Fitting a nanobody to a Rhodococcus transglycosylase domain

How can a nanobody's loops satisfy a largely helical surface that mixes aromatic rings, small nonpolar groups and charges? Covering nonpolar groups is generally favorable, but a polar group that loses its water needs another partner. Here the surface belongs to a transglycosylase SLT domain-containing protein from Rhodococcus. All structures and binding outcomes below are computer predictions, not measurements.

Target sequence: MGDHADLAAGQIPPEFEKWLPLSAAQCRELCPAILAAQLKQESGFTVGLTSPSGAQGYAQFLPGTWASYGYPVDEAGQVTGPAGAGDPNDVGDAVMAQGRYNCAVADTLRPGIESGAISGDPVALMLAGYNAGPGAVQQFGGTPPYAETQNYVTTITGTAAAYDLAR

Starting nanobody: QVQLVESGGGLVQAGGTLKLSCAASGSMAGLLPLAWYRQAPGKQRELVASILTERLTIYADSVKGRFTISKDNAENTLYLRMNSLKPEDTAVYYCKALDFGYFEDTNYWGQGTQVTVSS

Computed backbone of the complex, before any changes:
């Protein structure tokens, strides 16, 4: 995924547009198109969602994950309170946490990718870890053989590519 | 399946320095976030410092500029270097690691190490 901040007009609700580049800057594996595609897959940009498994908000965080990565942020994306005190239904809090957790997953997987113990594209593996937990990616040495996770990765990477081309 | 063991606590005079260690069974390289918490007598357990990503650490306001969290993946150990200690830092210090799973997360806590700061 290139270093593109531009997204096609009208494909992303306007309230998300400022947060995508701020969040994508948190590590090199992210770009605004990947974050946008992930949000579309997770919630369709819909406020107030709770999945059957208890995942919450725009980026569909499980409560335990939110307790660790769900910080309240100001308009510049700077943390303003303790972990877990953010609102998964606030756009800024959710998108910054989305990037933060993706980057933690990418960091967790990087040693195995570099050694060859984990095979695959680092961005695809990061997305797999976001969906299935990074431990599953480590255990299987790549995207786990879970239909949901494989579809998650394929859909997000495909959607992100379309966002880049539409500019 | 991950066990955490803290060490390095003890009695120290105000203004002193301690370095806490948290040794893990199994590889710590694959676990984020990693954190130190503390619990003073009669108080709730509070976050002291956390490594959220390779480029992001968070500190409680009360310890910013005095404490440094770090990890050594080769030694499989998390550290907390505590400088300019104050009596208010007296607490049991706990290491925490979190293993995120598909449906639920697993929290790993150490048993704690006592830090006592005399005035």
């Amino acid at each position: 995924m290139g270093d593109h901040a531009d997204l096609a007009a009208g494909q992303i609700p306007p309230e998300f547009e400022k947060w995508l580049p701020l969040s994508a800057a948190q590590c090199r594996e992210l770009c605004p198109a990947i974050l946008a595609a992930q949000l579309k897959q997770e919630s369709g940009f819909t406020v107030g969602l709770t999945s059957p498994s208890g995942a919450q908000g725009y980026a569909q965080f499980l409560p335990g994950t939110w307790a660790s990565y769900g910080y309240p942020v100001d308009e510049a994306g700077q943390v303003t309170g303790p972990a877990g005190a953010g609102d998964p239904n606030d756009v800024g809090d959710a998108v910054m946490a989305q990037g933060r957790y993706n980057c933690a997953v990418a960091d967790t997987l990087r040693p195995g990718i570099e050694s060859g113990a984990i095979s695959g594209d680092p961005v695809a593996l990061m997305l797999a870890g976001y969906n299935a937990g990074p431990g599953a990616v480590q255990q299987f040495g790549g995207t786990p053989p879970y239909a949901e996770t494989q579809n998650y990765v394929t859909t997000i990477t495909g959607t992100a590519a379309a966002y880049d081309l539409a500019r | 399946q991950v066990q955490l063991v803290e060490s390095g606590g003890g009695l120290v005079q105000a203004g002193g320095t301690l370095k806490l260690s948290c040794a893990a069974s199994g590889s710590m390289a694959g676990l984020l976030p990693l954190a130190w918490y503390r619990q003073a007598p009669g108080k709730q357990r509070e976050l002291v410092a956390s490594i959220l990503t390779e480029r992001l650490t968070i500190y409680a306001d009360s310890v910013k500029g005095r404490f440094t969290i770090s990890k050594d993946n080769a030694e499989n150990t998390l550290y907390l270097r505590m400088n300019s200690l104050k009596p208010e830092d007296t607490a049991v210090y706990y290491c925490k690691a979190l293993d995120f799973g598909y449906f639920e997360d697993t929290n790993y806590w150490g048993q704690g190490t006592q830090v006592t700061v005399s005035s």

Numbering is sequential along each chain, with no antibody scheme. Each candidate alters the parent sequence, the best nanobody so far. Residues belong to the nanobody unless marked as the target's.

Do F100L and F103I give a gain, a loss or no difference in predicted binding? A loss. In CDR3, F100 rests against target T65, Y69 and Y101, while F103 has no stable partner. Leucine may fit those tyrosines less well, but the candidate cannot be placed reliably, so the cause is uncertain.

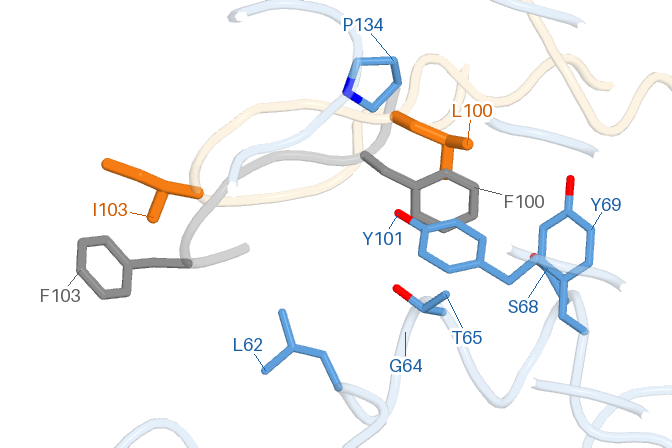
F100L and F103I, with old side chains gray, new ones orange and target residues, including T65, Y69 and Y101, blue. Here and below, any dashes link polar atoms that lie close in one sampled model; the description keeps to bonds found in a majority of the models.

Does predicted binding rise after L32M, F100H and D105S? Yes, it rises. In CDR1, L32 touches only target A104, whereas the longer, flexible methionine also reaches target Y101, V105 and P134. H100 keeps phenylalanine's neighbors and adds a hydrogen bond to target T65. S105 bonds to that threonine too and meets target G64, both scarcely reached by aspartate. Any of the three may help, and all enter the parent sequence.

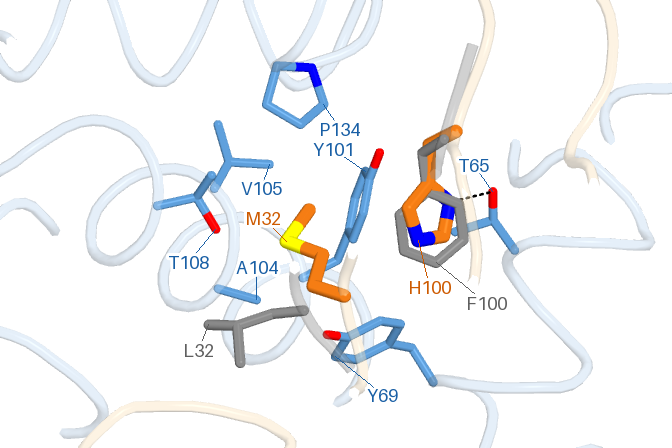
F100H and L32M with target T65, Y101, A104, V105 and P134.

Is the candidate with A29D, G30S and G101E expected to be affinity-enhancing, affinity-reducing or neutral? Strongly affinity-reducing. In the parent sequence, G30 makes a backbone hydrogen bond with target Q138, A29 grazes target T108 and Q138, and G101 grazes target L62 and A132. Added bulk or charge may be hard to accommodate, though no dependable structure shows where.

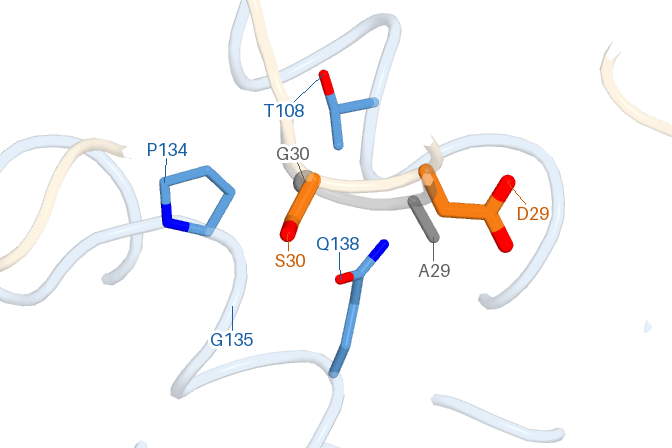
G30S and A29D near target T108 and Q138.

Do E54A and G101Q leave predicted binding intact? No, they impair it severely, leaving no convincing bound arrangement. Alanine cannot keep the salt bridge between E54, in CDR2, and target R110. This is also a second setback involving G101, which hints that CDR3 needs glycine's smallness or flexibility there.

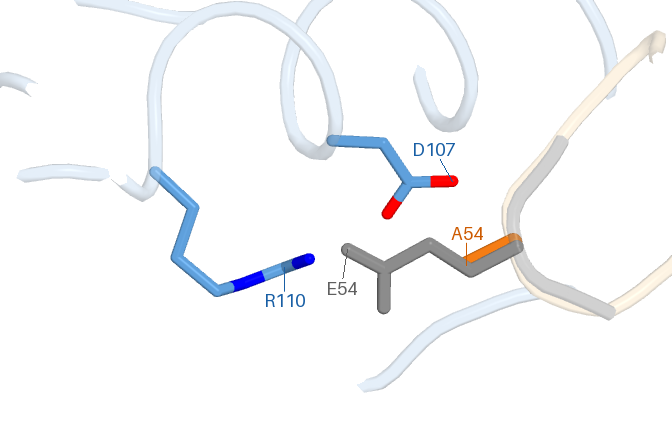
E54A with target D107 and R110.

Do A29F, M32R and R55Y count as a gain, a loss or neutral for modelled binding? A large loss, with no reliable placement. A29 and R55 only skim the target, but M32 lies among target Y101, A104, V105 and P134. Putting a charge in that nonpolar patch is a plausible cause, although the two new rings could also interfere.

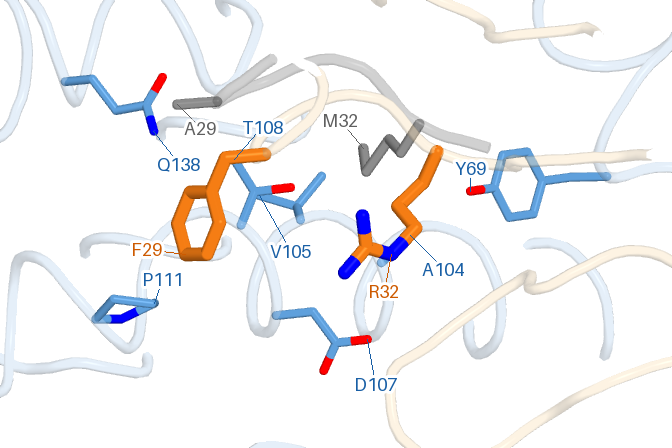
M32R and A29F near target A104, V105, T108 and Q138.

Does computed binding rise after G30E, P33R and R55S? No, it falls steeply. P33, in CDR1, sits against target S68 and Y69, where a long arginine may lack room, and glutamate might disturb the backbone bond from G30 to target Q138. Without a trustworthy complex, both ideas remain inferences.

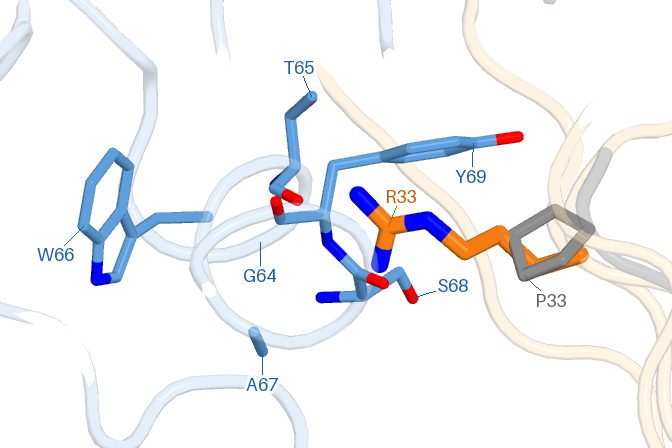
P33R, laid onto the parent sequence's pose, near target T65, S68 and Y69.

Are P33A and D99L predicted to enhance affinity, reduce it or leave it alone? They enhance it greatly. A33 still touches target Y69 and gains a backbone hydrogen bond to it, plausibly because alanine has the amide hydrogen that proline lacks. Position 99 has no consistent contact before or after, so any contribution is probably indirect. Nearby, K96 now bonds to target S68, and L98 takes over target T65 and Y69 from H100. Both changes are carried forward.

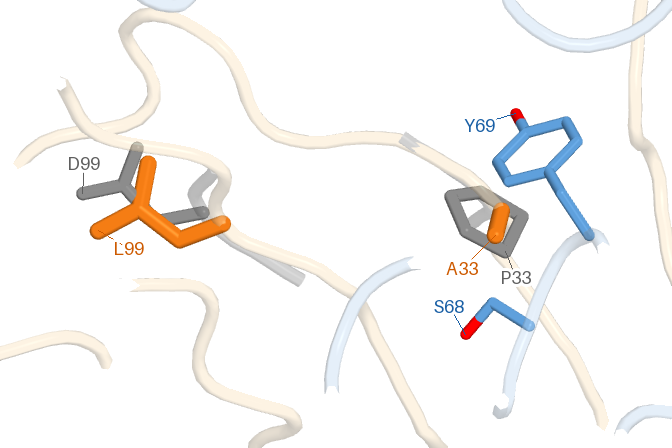
P33A and D99L with target S68 and Y69.

Does predicted binding survive T53I, G101S and N107G intact? No, it is badly impaired, and the bound geometry becomes uncertain. T53 fits against target R100, C103 and A104, where isoleucine may be too large. N107 hydrogen-bonds to target S68 and the backbone of target G64, and glycine removes its side chain. Replacing G101 adds a third possible cause.

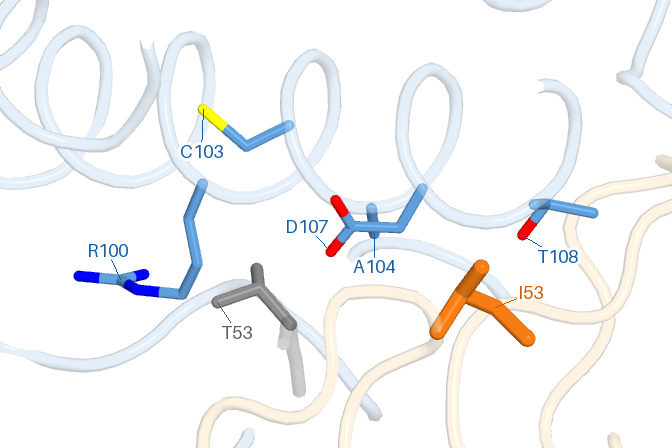
T53I, laid onto the parent sequence's pose, near target R100, C103 and A104.

Is the predicted result of E54R, I58L and H100I a gain, a loss or neutral? A large loss. R54 keeps the backbone bond to target D107, but the salt bridge with target R110 gives way to neighboring positive charges. L58 retains target Y71 and loses target V79. I100 still touches target Y101 but lacks histidine's hydrogen bond to it. The lost polar pairings may explain much of the decline.

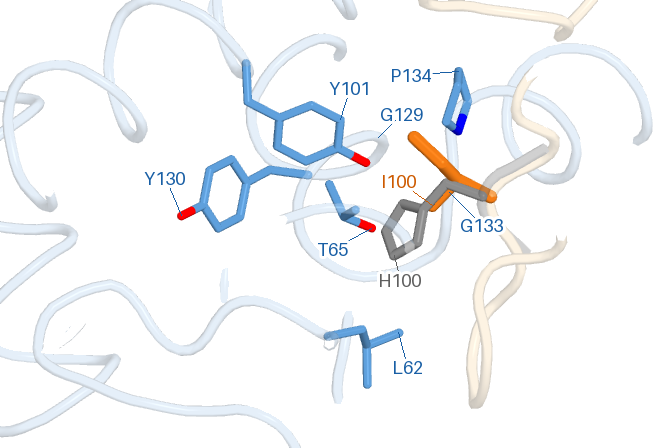
H100I with target Y101, G133 and P134.

Is binding expected to rise after I58F, Y102F and S105R? No, it falls sharply. F58 keeps the same partners. F102, lacking the hydroxyl, loses a hydrogen bond to target E148, along with packing against target A132 and Y146. R105 still bonds to target T65 but no longer nestles against it or target G64, and N107 loses both its bonds. New contacts from S50 and H100 apparently cannot compensate.

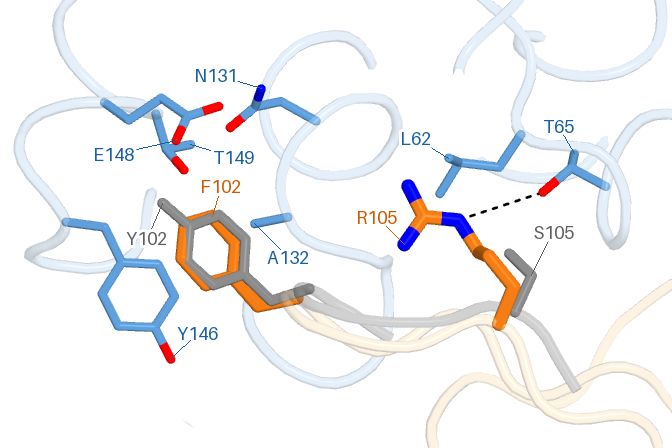
Y102F and S105R with target T65, A132, Y146 and E148.

How should A29D, G30S and Y102N be classed for predicted affinity: enhancing, reducing or neutral? Enhancing. Positions 29 and 30 go from brushing target Q138 to hydrogen-bonding with it, D29 through a backbone bond. N102 keeps the backbone pairing with target A132 and trades tyrosine's packing and bond to target E148 for a bond to target Y146. H100 also gains target L62, P134 and G135. All three changes join the parent sequence. The earlier loss with A29D and G30S now points toward G101E, although the background differs.

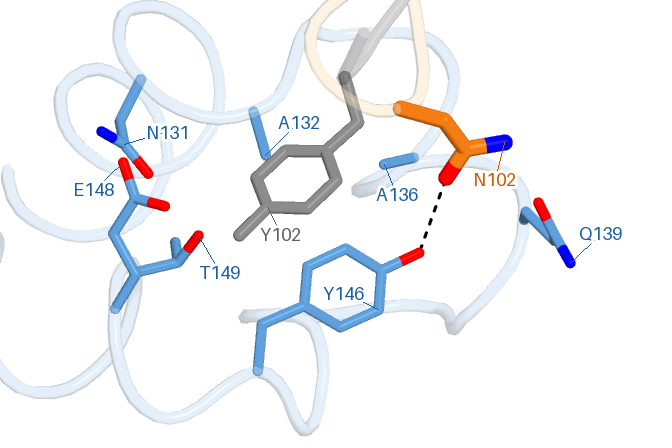
Y102N with target A132, Y146 and E148.

Do A33Y, N102L and F103V leave modelled binding intact? No, they impair it greatly. Y33 preserves the backbone bond to target Y69, but L102 loses both of asparagine's hydrogen bonds. F103 by now lies against target N131, A132, Y146 and E148, and valine abandons them all, merely grazing target S53 and L62. The damage therefore seems to center on CDR3.

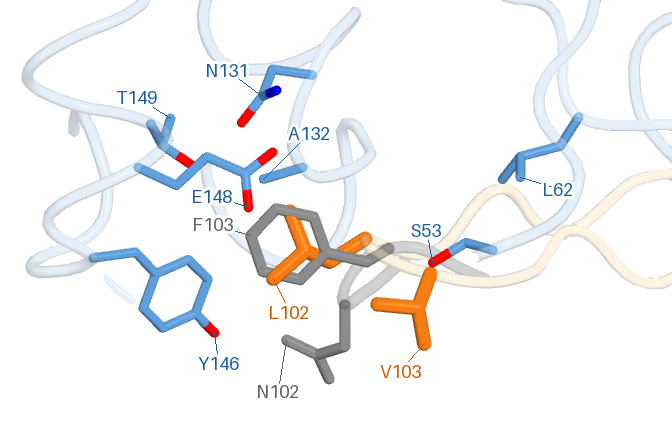
N102L and F103V with target N131, A132, Y146 and E148.

Do L98T, F103I and E104D bring a predicted gain, a loss or neither? A large loss, with no credible complex to inspect. L98 covers target T65, S68 and Y69, and F103 has its own broad patch, so shrinking both probably sacrifices packing. E104 hardly reaches target L62, and its contacts explain little.

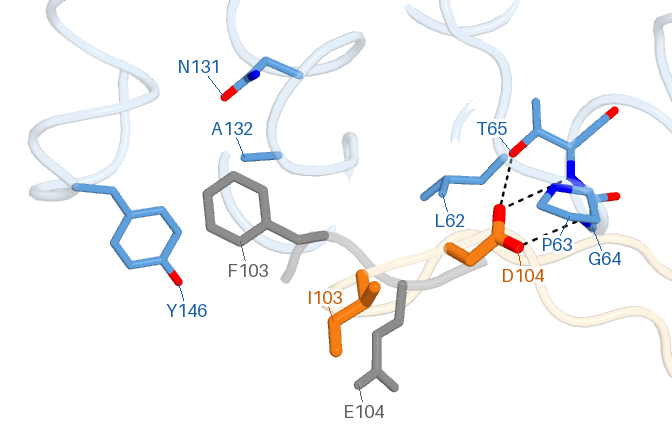
F103I and E104D near target L62, A132 and Y146.

Does predicted binding rise after M32L and F103I? No, it falls a long way. L32 keeps target A104 but lets go of target Y101 and P134. I103 holds target A132 and Y146 but loses target N131 and E148. Both replacements remain hydrophobic, which suggests that reach and shape matter too.

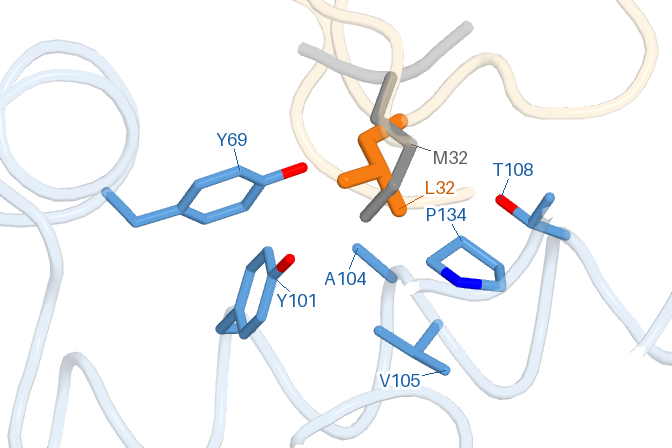
M32L with target Y101, A104 and P134.

Are E54Q and L98F computed to be affinity-enhancing, affinity-reducing or neutral? Affinity-reducing. Glutamine removes a like-charge encounter with target D107 but turns the salt bridge to target R110 into a hydrogen bond. F98 adds target G64 and Y101 to leucine's contacts, while H100 and S105 each lose an interaction. The missing charge or the bulkier ring could be responsible.

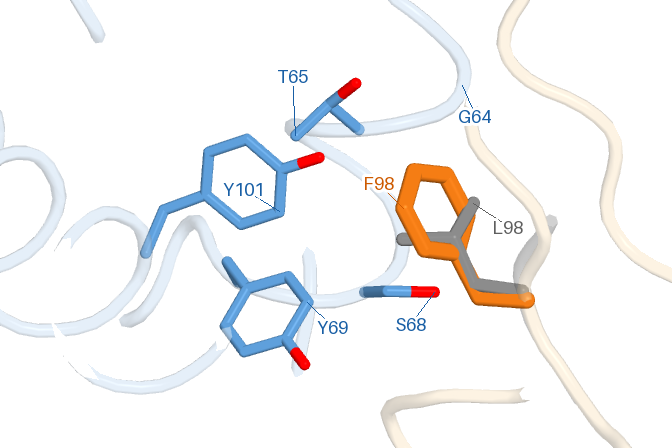
L98F with target G64, T65, S68, Y69 and Y101.

The best design overall carries A29D, G30S, L32M, P33A, D99L, F100H, Y102N and D105S. Its interface is confidently modelled, and it is predicted to bind far better than the starting nanobody.

Final sequence: QVQLVESGGGLVQAGGTLKLSCAASGSMDSLMALAWYRQAPGKQRELVASILTERLTIYADSVKGRFTISKDNAENTLYLRMNSLKPEDTAVYYCKALLHGNFESTNYWGQGTQVTVSS

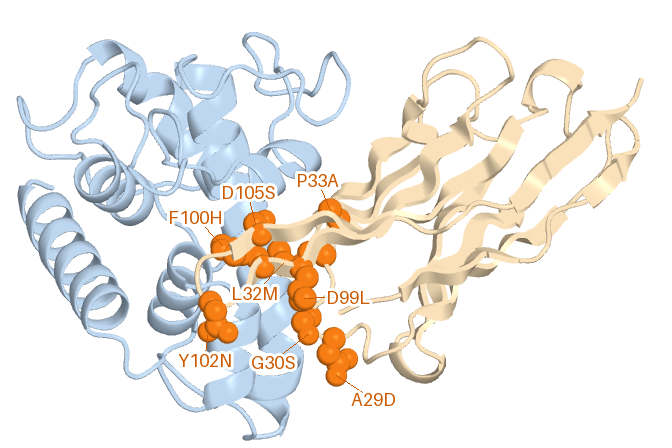
The final complex, with the target pale blue, the nanobody pale orange and side chains that differ from the start as orange spheres.

The predictions favor closely fitted nonpolar side chains interspersed with hydrogen bonds, though grouped changes leave individual contributions uncertain. In CDR1, they favor small polar residues at 29 and 30 beside target Q138, methionine at 32 across target Y101, A104 and P134, and alanine at 33 with its backbone available to target Y69. In CDR2, they favor compact T53 and an acidic residue at 54 facing target R110.

In CDR3, the preferred packing comes from leucine at 98 and phenylalanine at 103, with hydrogen bonds from H100, N102, S105 and N107 to target Y101, Y146, T65 and S68, respectively. The predictions disfavor candidates that replace G101, trade the ring at 103 for a branched side chain, remove the negative charge at 54, or put arginine at 32, 33 or 105.